The target is a cytochrome P450, a member of the large family of heme-containing enzymes, and the sequence here may be only one domain of it. No lab work stands behind any of this: the structures and the binding outcomes are all computed, none measured.

Target sequence: MAEKDILGTASDDPVAAKWQVVRDMDANLIDKALVEAAYANPALRALFPLVSHGSLQFSRCTRFPWSQDLPSIFPYDGERHFRVRRLHEPRGSGREQIGGPVTADEAVELVASHLPAGCGPALDGTPDDLESLS

The site is a mixed surface. Greasy patches come from Leu50, Phe64, Pro65, Trp66, Phe74 and Pro75. Polar strand and loop residues such as Ser52, His53 and Gln68 sit among them. One edge is rich in positive charge (Arg83, Arg85, Arg91) with Glu96 close by, and a separate Lys18 adds another positive spot.

The binder is an 80-residue minibinder that meets this surface mostly through its helices 2 and 4. Each trial below changes two residues of the incumbent, the best design so far, so a result belongs to the pair unless something else separates them.

Starting binder: DEKEKRLVEAVENNPFSFDEYLYNLNDDELIEILKRLIEIYKIFYKKYKDKGNEKKAEYFADELKLAIVKYTRTKRWKEQ

Co-folded model of the target and the binder:
């Protein structure tokens, strides 16, 4: 899959390309109102989005295995309500739960307000490339 | 078996309730389910790749990779 990016496919901006993929996903894979709310937020739009089991996750880099250190939005009680959690924190750690049940707009705001300081646009690279930026 | 069949159906057709199910598993249960999910995601990737449905193939490629990440992380937590 990395070979397609080398070939200069439709976008030189992998963050923008991934947002288009996520925005075009079927509604049975991800809540569409959630995606649009997150896309409308400039801080979140600058991050690399990932979808898993109806959750919307964010990475500070564009390539596998991605960073796993940002809050993510998970479906709760079926649809239209969400919880915000840190996937990289063990359950019961006191740092895992951020909020919920909340609406899509509230979930987006919880993620945005809990981004680490200096969390800028996603880097086109891997987590190792993030580490080299002191 | 019937449990396996329901898992495959949920993965393909109704992922929303599936995340809550995964969240409520303990680490041993989660590791076992993630091993199975990795294999299921490989099957769906091939299915949609063979059908020429690049969008769904890429979705299941991402799910596969994320399952590997979660599996690795959960095993590390268990070893602590």

### Trial 1: E20N + L66K

Both mutations are in the binder. Glu20, on helix 2, only grazes the target's Arg83. Leu66, on helix 4, packs against the target's Leu50 and Trp66. With E20N + L66K in place, the binder is predicted to underperform the incumbent by a wide margin, so neither mutation is kept. Asn20 now hydrogen-bonds to target Asp77, while Lys66 bonds to the backbone of Val51 and touches Ser52 and Trp66, losing Leu50. A likely reason is that a charged lysine is a poor replacement for a nonpolar side chain in a greasy spot.

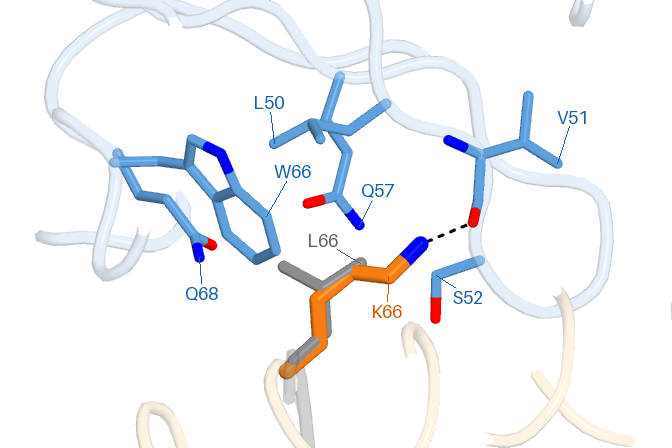
Close-up of L66K, with the old side chain in gray, the new one in orange and target residues Leu50, Val51, Ser52, Gln57, Trp66 and Gln68 in blue. Throughout, dashed lines are the polar contacts of just the one model drawn; the discussion ignores those that don't recur across predictions.

### Trial 2: L22M + D27N

Leu22, on helix 2, has no steady contact with the target. Asp27, at helix 3, forms a salt bridge with the target's Arg91. Think of L22M + D27N as a neutral change for predicted binding; the incumbent stays. Met22 still touches nothing steadily, and Asn27, having no charge, loses the salt bridge. That bridge probably contributes little here, since giving it up costs nothing visible.

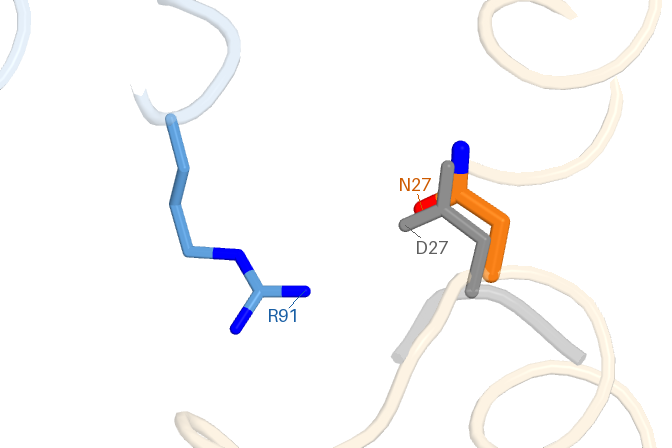
Close-up of D27N beside target residue Arg91.

### Trial 3: E20L + E63F

Glu20 again only grazes Arg83. Glu63, on helix 4, is busier: its side chain hydrogen-bonds to target Ser52 and to the backbone of His53, and it packs on both residues. The predicted binding outcome for E20L + E63F, with the incumbent as the point of comparison, is a large loss, and the pair is dropped. Phe63 packs on Val51, Ser52 and His53 but makes no hydrogen bonds, and Leu20 does no more than Glu20 did. The likely problem is that phenylalanine offers surface contact where the target has polar groups to satisfy.

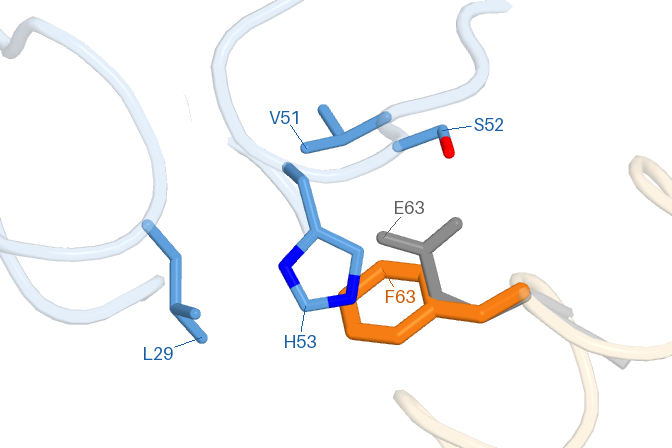
Close-up of E63F with target residues Leu29, Val51, Ser52 and His53.

### Trial 4: P15G + L22F

Pro15, on helix 2, packs on the target's His53, while Leu22 has no steady contact. Introducing P15G + L22F into the binder leaves its predicted affinity for the target about unchanged, so the incumbent stands. Gly15 has no side chain to offer and loses His53, but Phe22 now packs on that same histidine. Nearby, Phe16 trades Asn28, Leu29 and Ile30 for His53, and Asp19 adds a salt bridge with Arg83. The losses and gains plausibly offset each other.

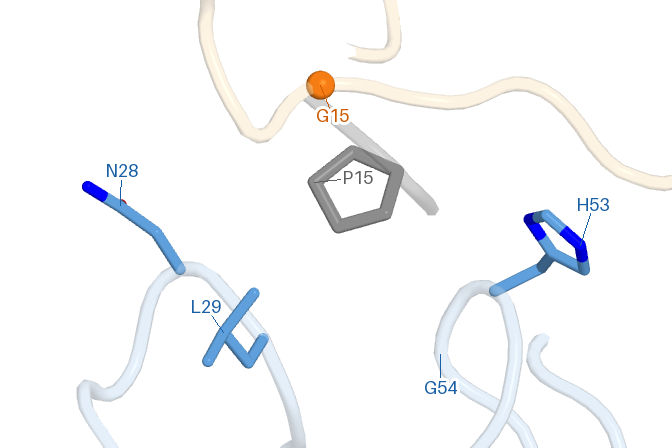
Close-up of P15G with target residues Asn28, Leu29, His53 and Gly54.

### Trial 5: D62Y + L66A

Both positions are on helix 4. Asp62 forms a salt bridge with the target's Lys18, and Leu66 packs on Leu50 and Trp66. With D62Y + L66A in place, the binder is expected to fall far short of the incumbent, which is retained. The model can't place either new side chain reliably, so the contacts don't explain the drop. What can be said is that tyrosine carries no negative charge to pair with a lysine, and alanine is much smaller than leucine; either could matter.

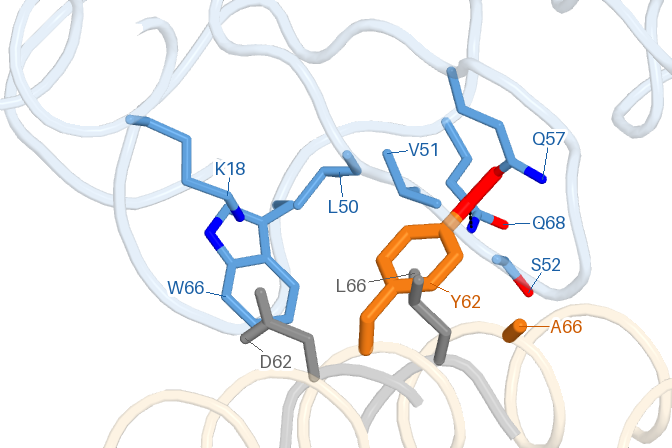
Close-up of D62Y and L66A with target residues Lys18, Leu50, Val51, Ser52, Gln57, Trp66 and Gln68.

### Trial 6: L25I + N26S

These two are in the loop after helix 2. Leu25 uses its backbone to hydrogen-bond to the target's Arg91, and Asn26 just brushes the same arginine. Think of L25I + N26S as a neutral swap in the binding prediction; it isn't carried forward. Ile25 keeps the backbone bond and Ser26 still just brushes Arg91. Because the main contact comes from the backbone, a change of side chain probably has little to disturb.

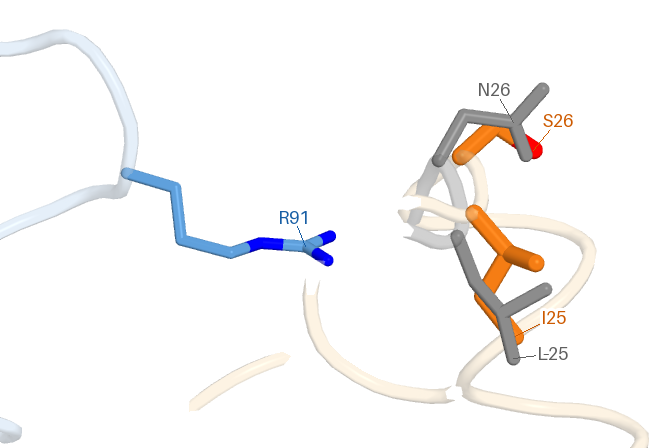
Close-up of L25I and N26S beside target residue Arg91.

### Trial 7: Y45L + K70Q

Tyr45, on helix 3, makes no steady contact with the target, and Lys70, on helix 4, only skims Leu87. The predicted outcome for Y45L + K70Q, set against the incumbent, is a wash, and the incumbent stays. Leu45 remains out of contact and Gln70 lets go of Leu87. Elsewhere, binder Glu58 picks up a salt bridge with Lys18, without a visible benefit. Neither original side chain does much at the interface, which fits the flat result.

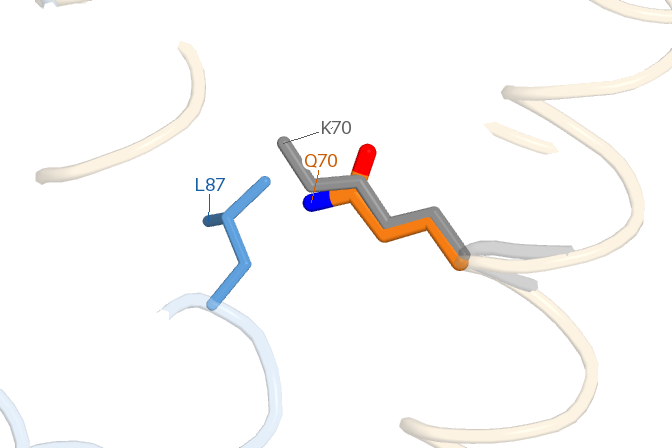
Close-up of K70Q beside target residue Leu87.

### Trial 8: N13G + E20D

Asn13, on helix 1, has no steady contact, and Glu20 grazes Arg83. Introducing N13G + E20D into the binder leaves its modelled affinity about where it was, so nothing is carried forward. Gly13 comes lightly against Asn28 and Leu29, and Asp20 forms a salt bridge with Arg83. The opposite charges suit each other, but the bridge seems to add little overall.

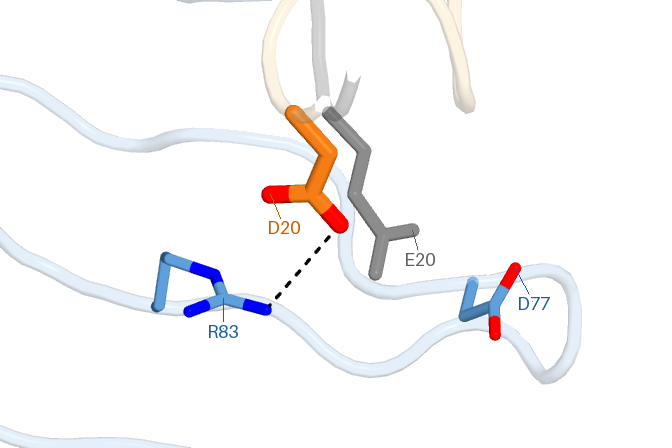
Close-up of E20D with target residues Asp77 and Arg83.

### Trial 9: F16Y + K70R

Phe16, on helix 2, packs on the target's Asn28, Leu29, Ile30, Gly54 and Pro75. Lys70 skims Leu87. With F16Y + K70R in place, the binder is predicted to match the incumbent, which remains. Tyr16 keeps most of the packing, loses Pro75, and hydrogen-bonds to the backbone of Ala27, Ile30 and Asp31. Arg70 packs on Leu87 but sits near the like-charged Arg91. The new polar contacts at position 16 may simply pay for the lost packing.

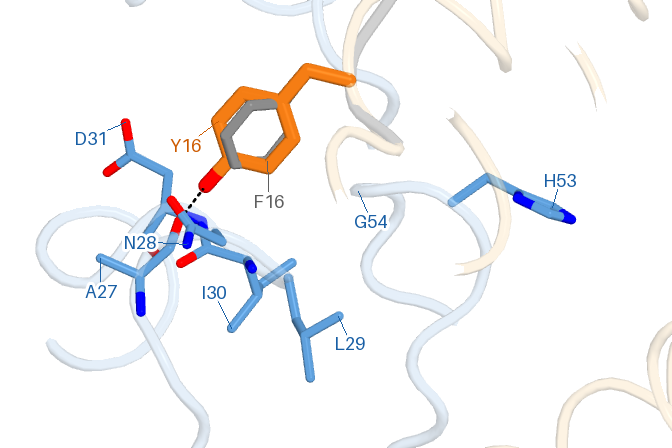
Close-up of F16Y with target residues Ala27, Asn28, Leu29, Ile30, Asp31, His53 and Gly54.

### Trial 10: F16M + E58Q

Phe16 has the same packing as before, and Glu58, on helix 4, has no steady contact. Think of F16M + E58Q as neutral for computed binding; the incumbent holds. Met16 still packs on Asn28, Leu29, Ile30 and Gly54, though not Pro75, and Gln58 stays out of contact. Pro15 also loses His53. Methionine is nonpolar too, which probably lets it stand in for the aromatic ring.

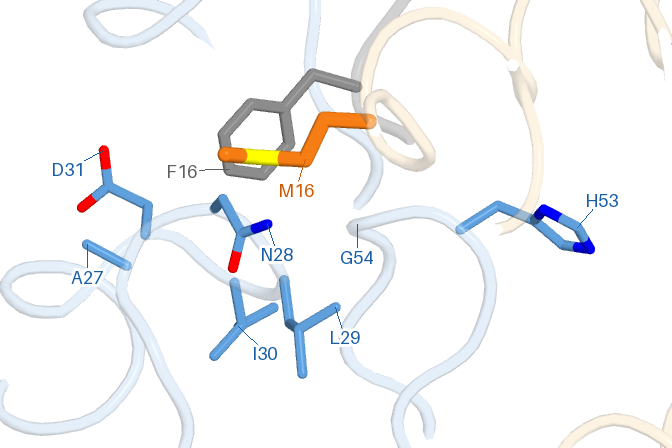
Close-up of F16M with target residues Ala27, Asn28, Leu29, Ile30, Asp31, His53 and Gly54.

### Trial 11: F16W + E20Q

Phe16 and Glu20 start with the contacts already described: broad packing for the first, a graze of Arg83 for the second. The predicted binding outcome for F16W + E20Q, relative to the incumbent, is a wash, so the pair is set aside. Trp16 packs on Ile30 and Asp31 and hydrogen-bonds to the backbone of Asn28, while Gln20 touches nothing steadily. The larger ring seems to exchange some packing for a polar contact, with no net gain.

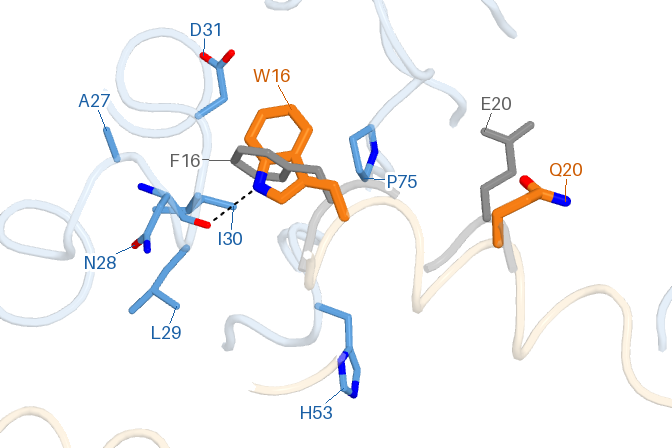
Close-up of F16W and E20Q with target residues Ala27, Asn28, Leu29, Ile30, Asp31, His53 and Pro75.

### Trial 12: Y23R + K65P

Tyr23, on helix 2, packs on the target's Arg85, Arg91 and Glu96, hydrogen-bonds to Glu96 and Gln97, and makes a backbone hydrogen bond to Arg91. Lys65, on helix 4, packs on Phe64 and Trp66. Introducing Y23R + K65P into the binder is predicted to decrease its affinity, and the incumbent stays. Arg23 gains a salt bridge with Glu96 and keeps the backbone bond, but loses Gln97 and sits close to Arg85. Pro65 keeps its two contacts. Putting positive charge beside an arginine is a likely cost.

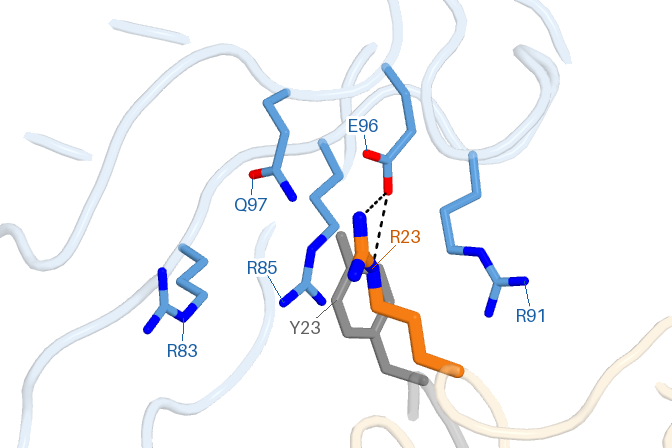
Close-up of Y23R with target residues Arg83, Arg85, Arg91, Glu96 and Gln97.

### Trial 13: Y23W + L66Y

Tyr23 has the contacts just listed, and Leu66 packs on Leu50 and Trp66. With Y23W + L66Y in place, the binder is predicted to underperform the incumbent, which is kept. Trp23 packs on Arg85, Leu87, Arg91 and Glu96 but loses the hydrogen bonds to Glu96 and Gln97. Tyr66 reaches more of the target, including hydrogen bonds to Gln57 and Gln68. More contacts don't mean a better prediction here; the lost polar bonds at position 23 may be part of it.

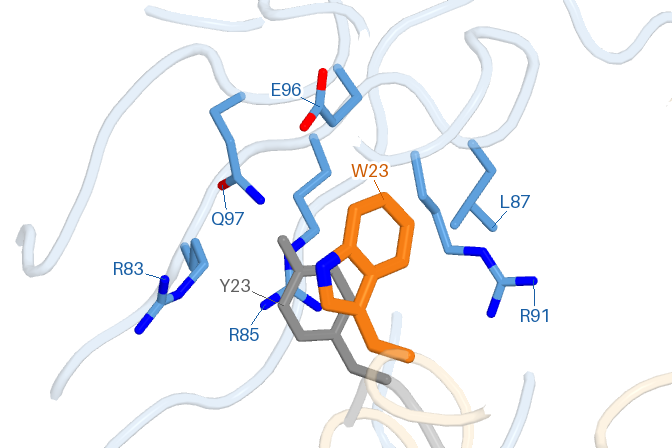
Close-up of Y23W with target residues Arg83, Arg85, Leu87, Arg91, Glu96 and Gln97.

### Trial 14: K65G + V69L

Both are on helix 4. Lys65 packs on Phe64 and Trp66, and Val69 packs on Pro65 and Gln68. Think of K65G + V69L as an upgrade to predicted binding: both mutations are carried forward, and this is the new incumbent. Gly65 only grazes Phe64 and Trp66, while Leu69 packs on Phe64 as well as Pro65 and Gln68. Leucine's larger nonpolar side chain probably suits this greasy patch, though the pair was never split.

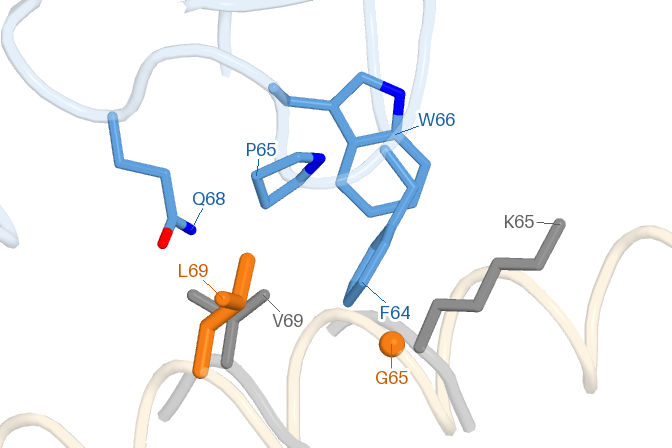
Close-up of V69L and K65G with target residues Phe64, Pro65, Trp66 and Gln68.

### Trial 15: E20L + R73Y

In the new incumbent, Glu20 grazes Pro75 and Arg83. Arg73, on helix 4, hydrogen-bonds to target Gln68 and to the backbone of Leu87, and packs on Leu87. The predicted outcome for E20L + R73Y, against the incumbent, is a loss, so both are dropped. Leu20 touches nothing steadily, and Tyr73 packs on Gln68 and His88 without a hydrogen bond. Losing arginine's polar contacts is the likelier cost.

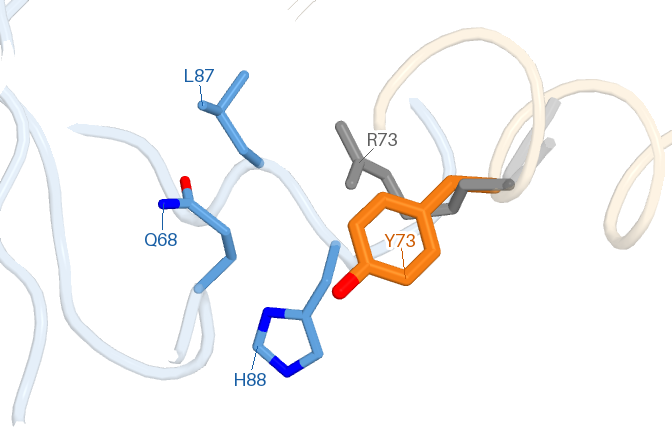
Close-up of R73Y with target residues Gln68, Leu87 and His88.

### Trial 16: F16I + F44L

Phe16 packs on Asn28, Leu29, Ile30, Gly54 and Pro75. Phe44, on helix 3, has no steady contact with the target. Introducing F16I + F44L into the binder is predicted to increase its affinity, and both mutations join the incumbent. Ile16 keeps everything but Gly54, and Leu44 stays out of contact. Next door, Asn13 makes a backbone hydrogen bond to Asn28, and Pro15 now packs on Asn28 too. A smaller nonpolar side chain may let these neighbors engage, but F44L could also contribute.

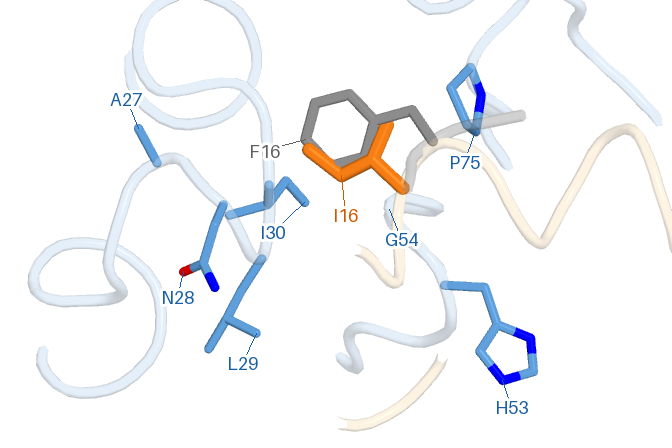
Close-up of F16I with target residues Ala27, Asn28, Leu29, Ile30, His53, Gly54 and Pro75.

### Trial 17: D19G + E63K

Asp19, on helix 2, packs on His53 and Pro75 and forms a salt bridge with Arg85. Glu63 hydrogen-bonds to Ser52 and to the backbone of His53, and packs on Ser52. With D19G + E63K in place, the binder is predicted to do worse than the incumbent, which stays. Gly19 merely grazes His53. Lys63 still bonds to Ser52 and His53, so its contacts look adequate. The loss of Asp19's charge opposite an arginine is a plausible cause, but the pair isn't separated.

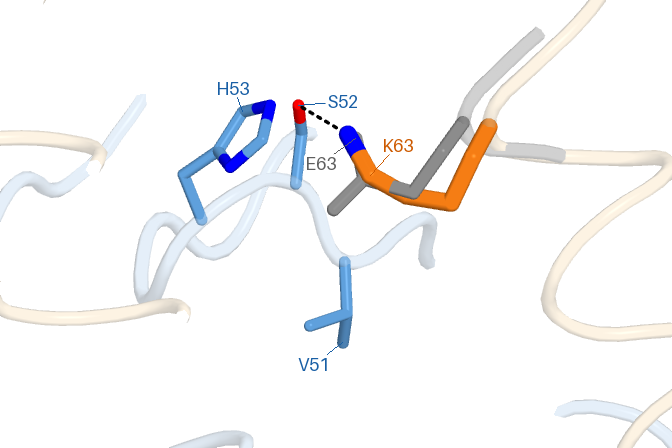
Close-up of E63K with target residues Val51, Ser52 and His53.

### Trial 18: Y41T + R73V

Tyr41, on helix 3, hydrogen-bonds to the target's His53. Arg73 bonds to Gln68 and to the backbone of Leu87. Think of Y41T + R73V as a downgrade to predicted binding; the incumbent is unchanged. Thr41 makes no steady contact, and Val73 packs only on His88. Valine can't form side-chain hydrogen bonds, so polar contacts vanish at both positions, which probably explains the drop.

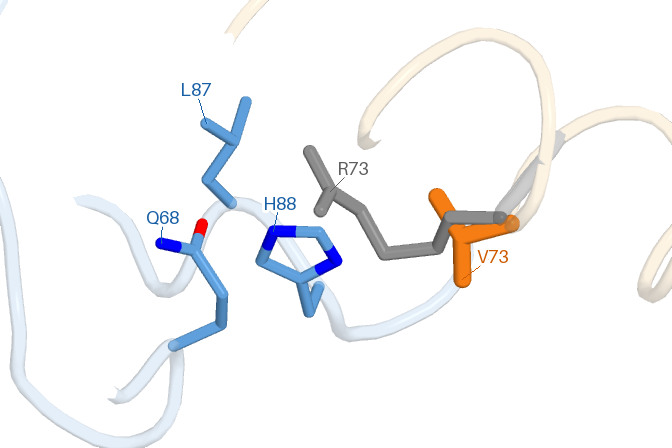
Close-up of R73V with target residues Gln68, Leu87 and His88.

### Where the design ends up

The overall best is the design from trial 16, carrying K65G, V69L, F16I and F44L. It is predicted to bind far better than the starting binder, and its modelled interface is confident.

Final binder: DEKEKRLVEAVENNPISFDEYLYNLNDDELIEILKRLIEIYKILYKKYKDKGNEKKAEYFADELGLAILKYTRTKRWKEQ

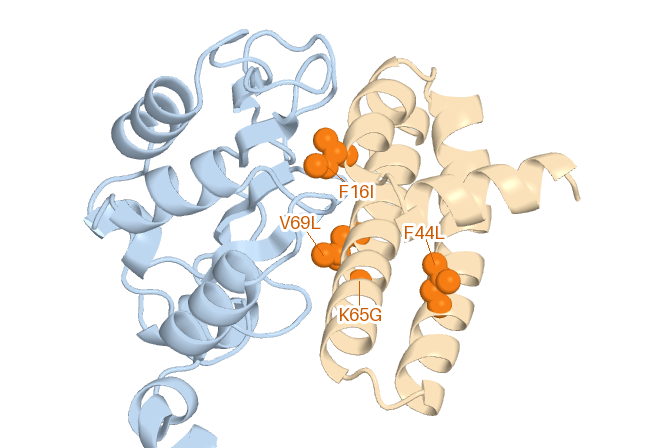
The whole final complex, with the target in pale blue, the binder in pale orange and the side chains that differ from the start as orange spheres.

### What this target wants from a binder

The predictions favor nonpolar side chains on helix 4 against the greasy patch: leucine at 66, facing Leu50 and Trp66, and leucine at 69, facing Phe64, Pro65 and Gln68. Lysine, alanine and tyrosine at 66 all appear in losing pairs, so leucine looks worth keeping, though no trial tests it alone. Position 16 needs a side chain that packs near Asn28 to Ile30. It tolerates tyrosine, methionine and tryptophan, and isoleucine appears in a winning pair.

Polar anchors matter as well. The predictions favor keeping Tyr23 by Glu96 and Gln97, Glu63 by Ser52 and His53, and Arg73 by Gln68 and Leu87. Every replacement tried at these three lands in a losing pair, even when it packs well. Asp19, Tyr41 and Asp62 each have one losing pair against them, which is weaker evidence.

Not every charge pair counts: the salt bridge from Asp27 to Arg91 looks dispensable, and a new one from position 20 to Arg83 brings no clear gain. Positions 22, 25, 26, 45 and 70 look tolerant of the changes tried. What to avoid is a charged side chain in the greasy patch, added positive charge beside Arg85, and trading a hydrogen-bonding side chain for one that only packs.